Student: The target is a STAS/SEC14 domain-containing protein from Hyphomicrobiales.

Target sequence: MIQILSAPDNVAAFHVAGTVTASDYDQMIPAIEEKLSDHEDIGILADLTGFEDMTGDALRRDLEYGLSKLGEFHRFKRAAVISDKQWIKAATEMTGKLFPQVEARVFHENEKSKAMEWVSAVH

Starting nanobody: QVQLVESGGGLVQPGGRLRLSCAASGFTRPLIFAQWYRQSPGTERELVAAILIVTGLTDYGDSVKGRFTISRDNAKTTVYLEMNSLKPEDTATYYCSAINTRGPYWGRGTQVTVSS

Backbone model:
């Protein structure tokens, strides 16, 4: 399940809970695209504190969207990920190495306000 | 059980070539990333190369860029490191690593020695 969070106009923010399915991306992708249509550059905040698992279809959907944005990664200035899970920390680090146009950072589960402040400072 | 098994290490002369393989088995979740790390005695582990499995996008450590190539097979169950123009400084234990939604994983390592 993905919930859209209240955030500054230049930030797309989500709370992820339970098992993420491909249909959850049907809500997330339009929300991101709306922010991109309104702003040259945006930040992304993903609150993964409720995250438990994702389906193979959901992973495929996530990667397909990322591929569709390869020429536009410079428009995602900052990405904040809130999680204490080791695989998420490792994946975020590798994403930052492969896509250096995006400044990606992992925040502890008790740092949600810091994450929002940091990601919204995109100018 | 899930495992990553490296092979292809050995002794090679400076300027030589080796191909390392990392066979992934027992995984029920798709791999997202795979990497090669290396470590010499008394040093910290160093990232050598990384690949995003589905797309084939890659990145390399500065000391190996242009000499090493990371790739994967069509089935996405084996990750390779082609090592060309090897130098004595490349002597290390090379570790395969991978990431999926269950965690990062590590192989046991394979030794590469570049010496006259």
């Amino acid at each position: 399940m993905i919930q859209i969070l209240s955030a500054p106009d230049n930030v797309a923010a989500f709370h992820v809970a339970g098992t993420v399915t491909a249909s959850d991306y049907d809500q997330m992708i339009p929300a991101i695209e709306e922010k991109l249509s309104d702003h040259e550059d945006i930040g992304i905040l993903a609150d993964l504190t409720g995250f438990e698992d994702m389906t193979g279809d959901a992973l495929r959907r996530d990667l397909e969207y990322g591929l569709s944005k390869l020429g536009e990664f410079h428009r995602f200035k900052r990405a904040a990920v809130i999680s204490d899970k080791q695989w998420i920390k490792a994946a975020t680090e590798m994403t930052g190495k492969l896509f250096p146009q995006v400044e990606a950072r992992v925040f502890h589960e008790n740092e949600k306000s810091k994450a929002m402040e940091w990601v919204s400072a995109v100018h | 059980q899930v495992q990553l098994v490296e092979s292809g290490g050995g002794l090679v002369q400076p300027g030589g070539r080796l191909r390392l393989s990392c066979a992934a088995s027992g995984f029920t979740r798709p791999l997202i990333f795979a990497q090669w790390y290396r470590q010499s005695p008394g040093t910290e582990r160093e990232l050598v190369a990384a690949i995003l499995i589905v797309t084939g996008l890659t990145d390399y450590g500065d000391s190996v860029k242009g000499r090493f190539t990371i790739s994967r097979d069509n089935a996405k169950t084996t990750v390779y490191l082609e090592m060309n123009s090897l130098k004595p400084e490349d002597t290390a234990t090379y570790y395969c690593s991978a990431i999926n939604t269950r965690g990062p994983y590590w192989g046991r390592g394979t030794q590469v020695t570049v010496s006259s």

Tutor: Every structure and outcome here is a computational prediction, not a measurement.

Student: Where does the nanobody edit D59S stand relative to the starting design in predicted binding?

Tutor: Ahead of it, so this design becomes the parent for further edits. In the binder's CDR2, D59 only grazes the target's K97 and L98. Serine hydrogen-bonds to the backbone of K97 and rests against L98. A small, neutral side chain probably fits beside that helix more easily than a carboxylate, which is costly to strip of water.

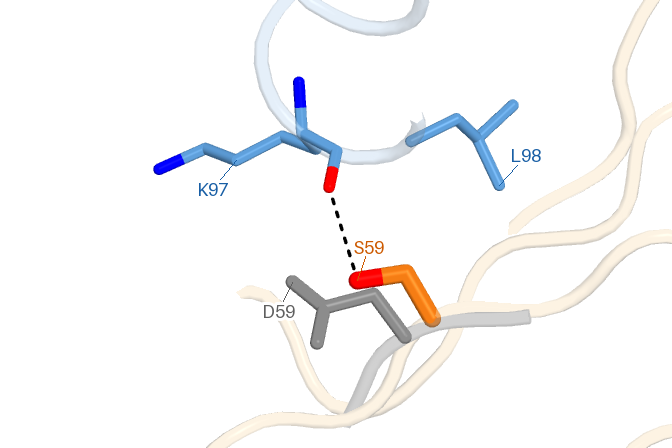
D59S beside target K97 and L98, with the old side chain gray, the new one orange and the target's residues blue. Each close-up shows one of several predicted models, with close polar atoms joined by dashes; only those that persist from model to model count as bonds in the text.

Student: Does L57I+T101D undermine what the parent already does well?

Tutor: Yes, severely, in the prediction. The parent's L57 lies against target L98 and F99, while its T101, in CDR3, contacts target M54 and W87 and has a backbone hydrogen bond with the latter. The variant has no reliable pose, so its contacts are unknown. A charge beside methionine and tryptophan is a plausible culprit, but the isoleucine could contribute too.

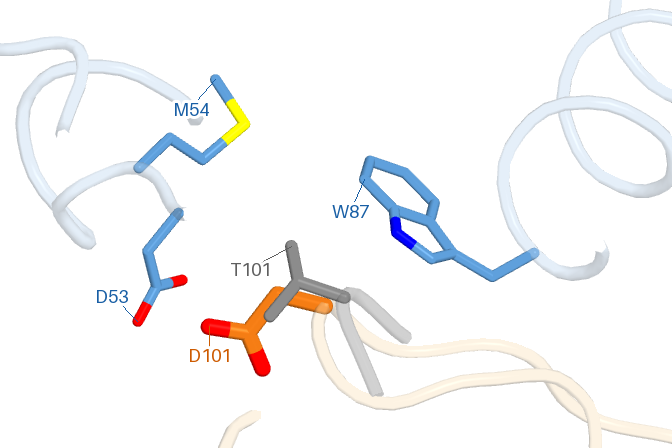
T101D laid onto the parent's pose, with target D53, M54 and W87.

Student: Is predicted binding worse or better with T58M+P104Q?

Tutor: Neither; it is about the same, and the parent stays. Binder position 58 just brushes target L98 as either threonine or methionine. In CDR3, P104 meets the target's Q86, W87 and A90, whereas glutamine keeps only W87. Elsewhere, binder L47 gains target M94, while other contacts slip, including binder T101's backbone hydrogen bond. These shifts may offset one another.

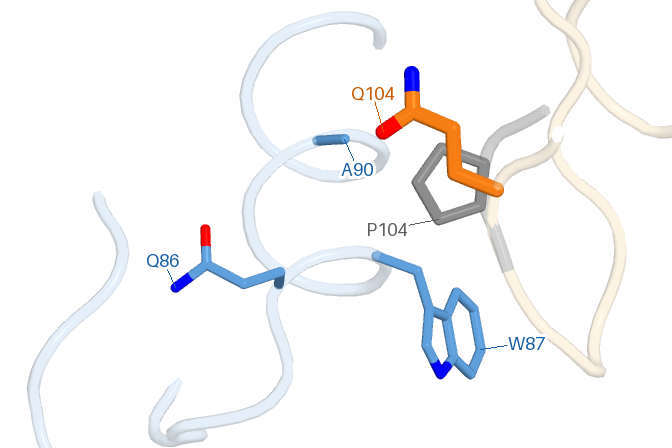
P104Q with target Q86, W87 and A90.

Student: Where does L52A+T101V+P104W stand against the parent?

Tutor: Ahead in predicted binding, and all three edits carry forward. In CDR2, shrinking L52 to alanine gives up target L63 and leaves a faint touch on L98. Valine at 101 keeps target M54 but loses threonine's packing and backbone hydrogen bond with W87. Tryptophan at 104 covers target W87 and A90, without proline's contact with Q86.

Other binder residues adjust: R29 hydrogen-bonds to the backbone of target M54, P30 meets target L59, and S59 trades its earlier contacts for packing against target K97. A more hydrophobic CDR3 may suit this nonpolar patch, but no single edit can take the credit.

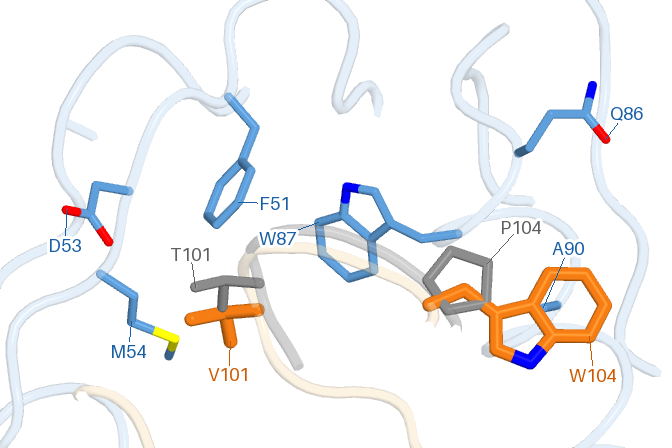
P104W and T101V with target F51, D53, M54, Q86, W87 and A90.

Student: Does I99L undermine the parent's predicted binding?

Tutor: Yes, by a wide margin, so isoleucine stays. The binder's I99, in CDR3, sits against A90 and A91 on a target helix, and the leucine variant cannot be placed with confidence. The two side chains are equal in size but branch at different carbons. That suggests the surface formed by these alanines needs a particular shape as well as hydrophobicity.

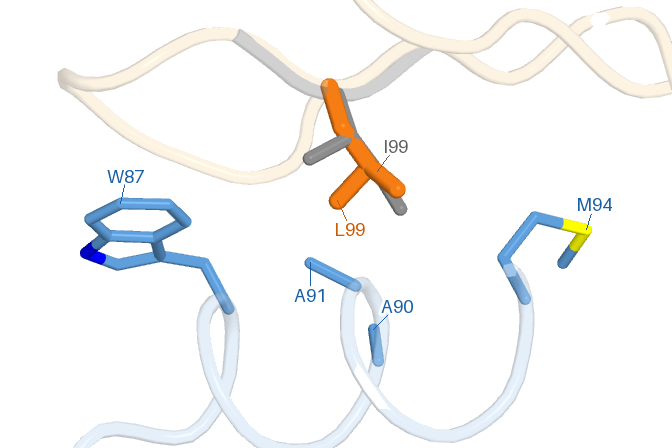
I99L with target W87, A90, A91 and M94.

Student: Is binding expected to be worse or better with V54A?

Tutor: Essentially unchanged, and the parent keeps valine. This CDR2 position contacts target L63 with either side chain, so valine's extra methyl groups seem to add little.

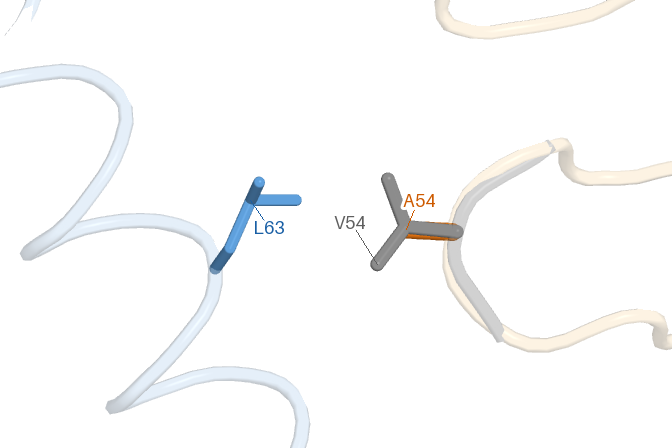
V54A with target L63.

Student: How does T55V compare with the parent in modelled binding?

Tutor: It comes out ahead and becomes the parent. The binder's T55, in CDR2, only skims target L67. Valine lightly touches both L67 and F99, and binder A52 now settles against that phenylalanine. Replacing a hydroxyl with a methyl preserves the shape while removing polarity, which probably suits these hydrophobic neighbours, though the direct contacts remain slight.

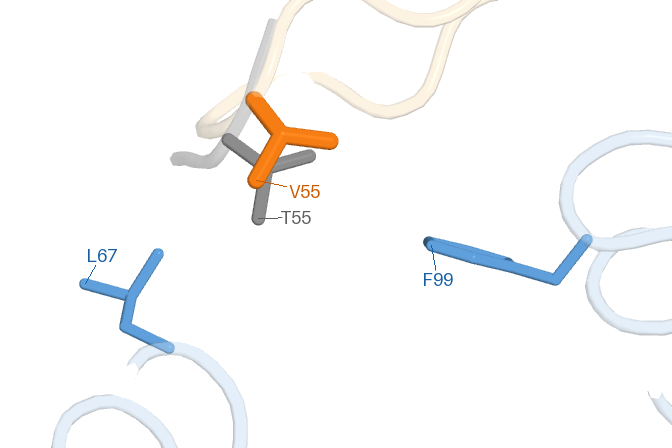
T55V with target L67 and F99.

Student: Does Q35T+A50D+A52R undermine what the parent does well?

Tutor: Yes, it is predicted to be far worse, and the edits are dropped. In the parent, Q35 contacts target M94, A50 contacts target L98, and A52 contacts target F99. No trustworthy pose emerges for the variant. Swapping small alanines for charged residues against such a greasy surface is a likely problem, though shortening Q35 may also matter.

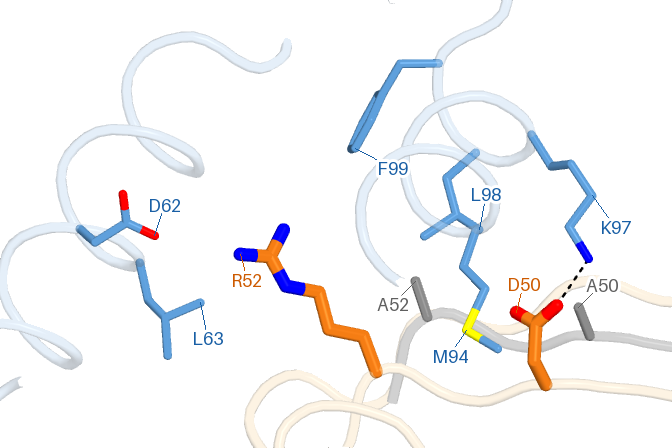
A52R and A50D with target D62, L63, M94, K97, L98 and F99.

Student: Is computed binding worse or better with F33N?

Tutor: Much worse, so phenylalanine stays. From CDR1, its ring spans the target's A91, M94, T95 and L98, along one face of a helix. Asparagine hardly reaches M94, T95 and L98, and misses A91. Binder A52 also loses target F99, and binder I99 loses target A90. The ring appears to be an anchor that a small polar amide cannot replace.

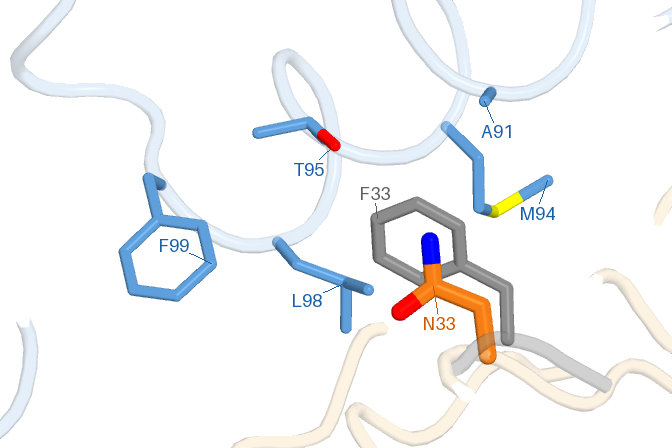
F33N with target A91, M94, T95, L98 and F99.

Student: Where does P30I+L57V stand relative to the parent?

Tutor: Ahead, by the prediction, and both edits are kept. In CDR1, P30 grazes target L59, and isoleucine extends that light touch to L63. In CDR2, L57 contacts target F99, while valine engages both L98 and F99. Binder V55 also closes in on target L67 and F99. A snugger hydrophobic fit around CDR2 could explain the gain, but the edits' contributions cannot be separated.

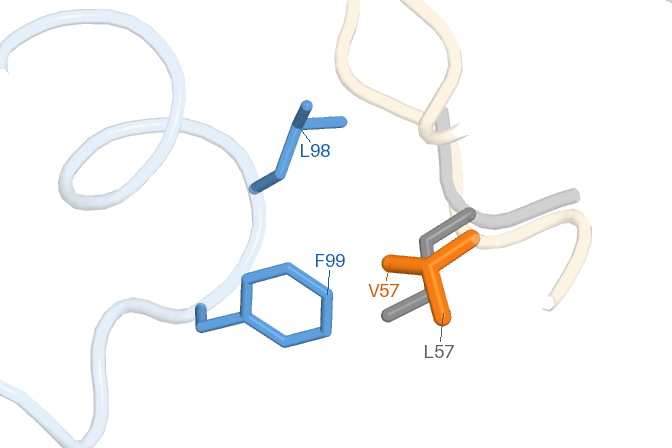
L57V with target L98 and F99.

Student: Does V101I+R102N undermine the parent's expected binding?

Tutor: Yes, it does, and the parent stays. Binder position 101 contacts target M54 as either valine or isoleucine. Next door, R102 forms a salt bridge with target D53, whereas asparagine merely brushes W87. Binder R29 picks up a bridge to D53, but binder V55 loses its close contact with target F99. Losing R102's charge pairing may be the cost, although neither edit appears alone.

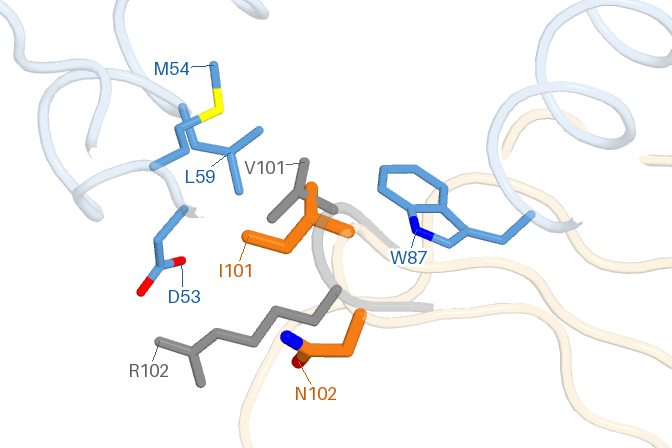
V101I and R102N with target D53, M54, L59 and W87.

Student: Is predicted binding worse or better with W104L?

Tutor: Neither; it is roughly level, and tryptophan stays. The binder's W104 lies against target W87 and A90, while leucine holds only W87. The large ring and its contact with A90 therefore seem dispensable, which agrees with glutamine being tolerated here earlier.

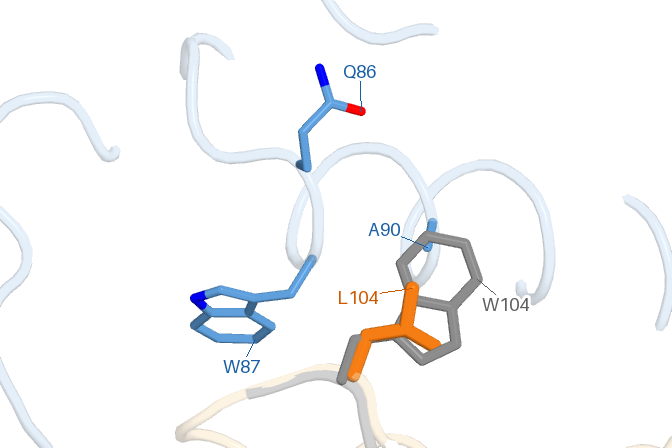
W104L with target Q86, W87 and A90.

Student: Where does F33W+A50V+G103V stand in modelled binding?

Tutor: Far behind the parent, so it is set aside. Tryptophan at 33 keeps phenylalanine's contacts with target A91, M94 and L98 and adds T95. Binder A50 skims target M94 and L98, whereas valine presses on M94. Position 103 hardly touches target W87 either way.

Elsewhere, binder R29 swaps its hydrogen bond to target M54 for a salt bridge with D53, and CDR3 gains contacts, but binder A52 and V55 both lose target F99. Every edit adds bulk, which may push CDR2 out of position. New contacts need not mean a better fit.

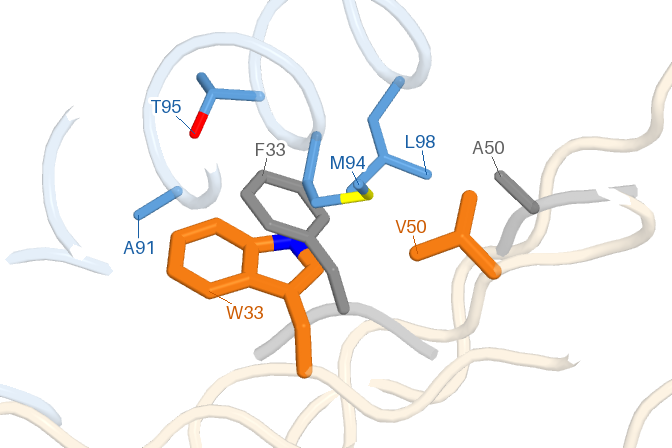
F33W and A50V with target A91, M94, T95 and L98.

Student: Does S59I undermine what the parent does well?

Tutor: Yes, predicted binding falls sharply, so serine stays. In this parent, S59 only lightly touches target K97 and L98. Isoleucine packs against both and against M94. Despite some gains in CDR1 and CDR3, the binder's L47, A52 and V55 lose the target's K97, F99 and L67, respectively. Bulk here may displace its neighbours. Since serine also beats aspartate, the position seems to favor something small and uncharged.

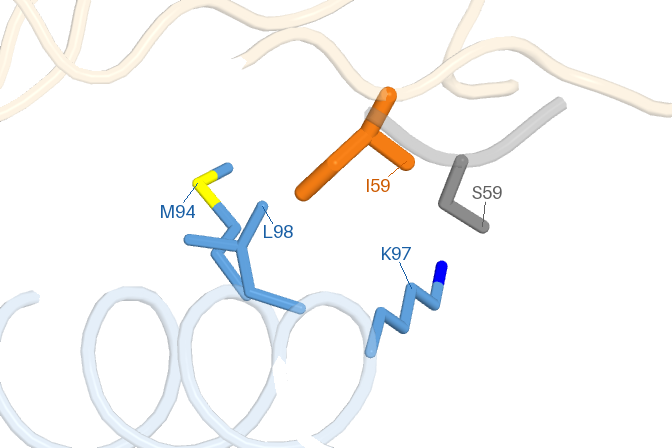
S59I with target M94, K97 and L98.

Student: Is binding expected to be worse or better with I30L+V55I+R102F?

Tutor: Far worse, and none of the edits is kept. The parent's I30 grazes target L59 and L63, its V55 rests on target L67 and F99, and its R102 pairs with target D53. The variant's placement is too uncertain to show what replaces these. Phenylalanine cannot make a salt bridge, and isoleucine might crowd CDR2, but the cause remains unresolved.

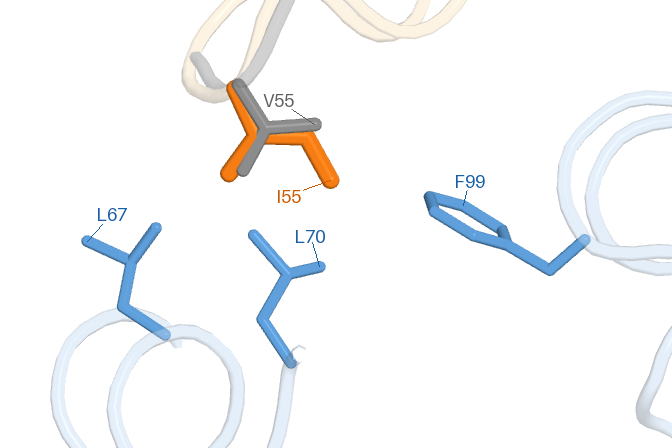
V55I laid onto the parent's pose, with target L67, L70 and F99.

Student: Where does F33L+R102T+G103S stand against the parent?

Tutor: Far behind in the prediction, so the parent stays. Its F33 covers target A91, M94 and L98, its R102 bridges to target D53, and its G103 brushes target W87. The variant has no dependable pose to compare. It gives up an aromatic ring, a positive charge and glycine's flexibility together, and any of these could matter.

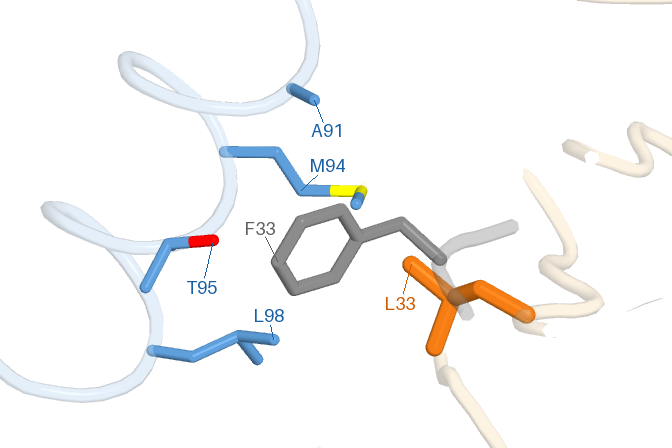
F33L with target A91, M94, T95 and L98.

Student: Which design is best overall?

Tutor: The one carrying P30I+L52A+T55V+L57V+D59S+T101V+P104W. It is predicted to bind far better than the starting nanobody, and its interface is modelled with confidence.

Its sequence: QVQLVESGGGLVQPGGRLRLSCAASGFTRILIFAQWYRQSPGTERELVAAIAIVVGVTSYGDSVKGRFTISRDNAKTTVYLEMNSLKPEDTATYYCSAINVRGWYWGRGTQVTVSS

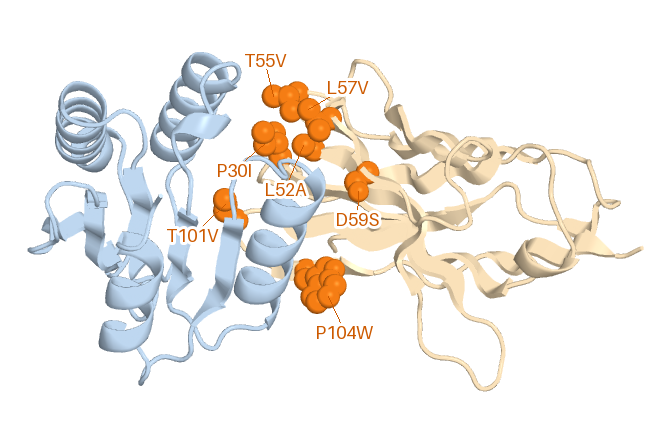
The whole final complex, with the target pale blue, the binder pale orange and side chains that differ from the start as orange spheres.

Student: What does this target want from a binder?

Tutor: The predictions favor a closely fitted hydrophobic surface with polar contacts at its edge. At the centre, they favor phenylalanine at binder position 33, against target A91, M94 and L98, and isoleucine at 99, against target A90 and A91. Binder Q35 and L47 add contacts with target M94 and K97.

In CDR2, they favor compact nonpolar residues, A52, V55 and V57, around the target's L67, L98 and F99, with a small, neutral serine at 59. In CDR3, V101 covers target M54 and R102 pairs with target D53, while CDR1's R29 hydrogen-bonds to the backbone of that methionine. Binder positions 54 and 104 are more forgiving.

The predictions argue against a small polar residue at binder position 33, leucine at 99 and bulk at 59. Less certainly, because those edits come in combinations, they also disfavor removing R102, enlarging positions 33 and 50 together, and placing charges at 50, 52 or 101, where the binder faces nonpolar side chains.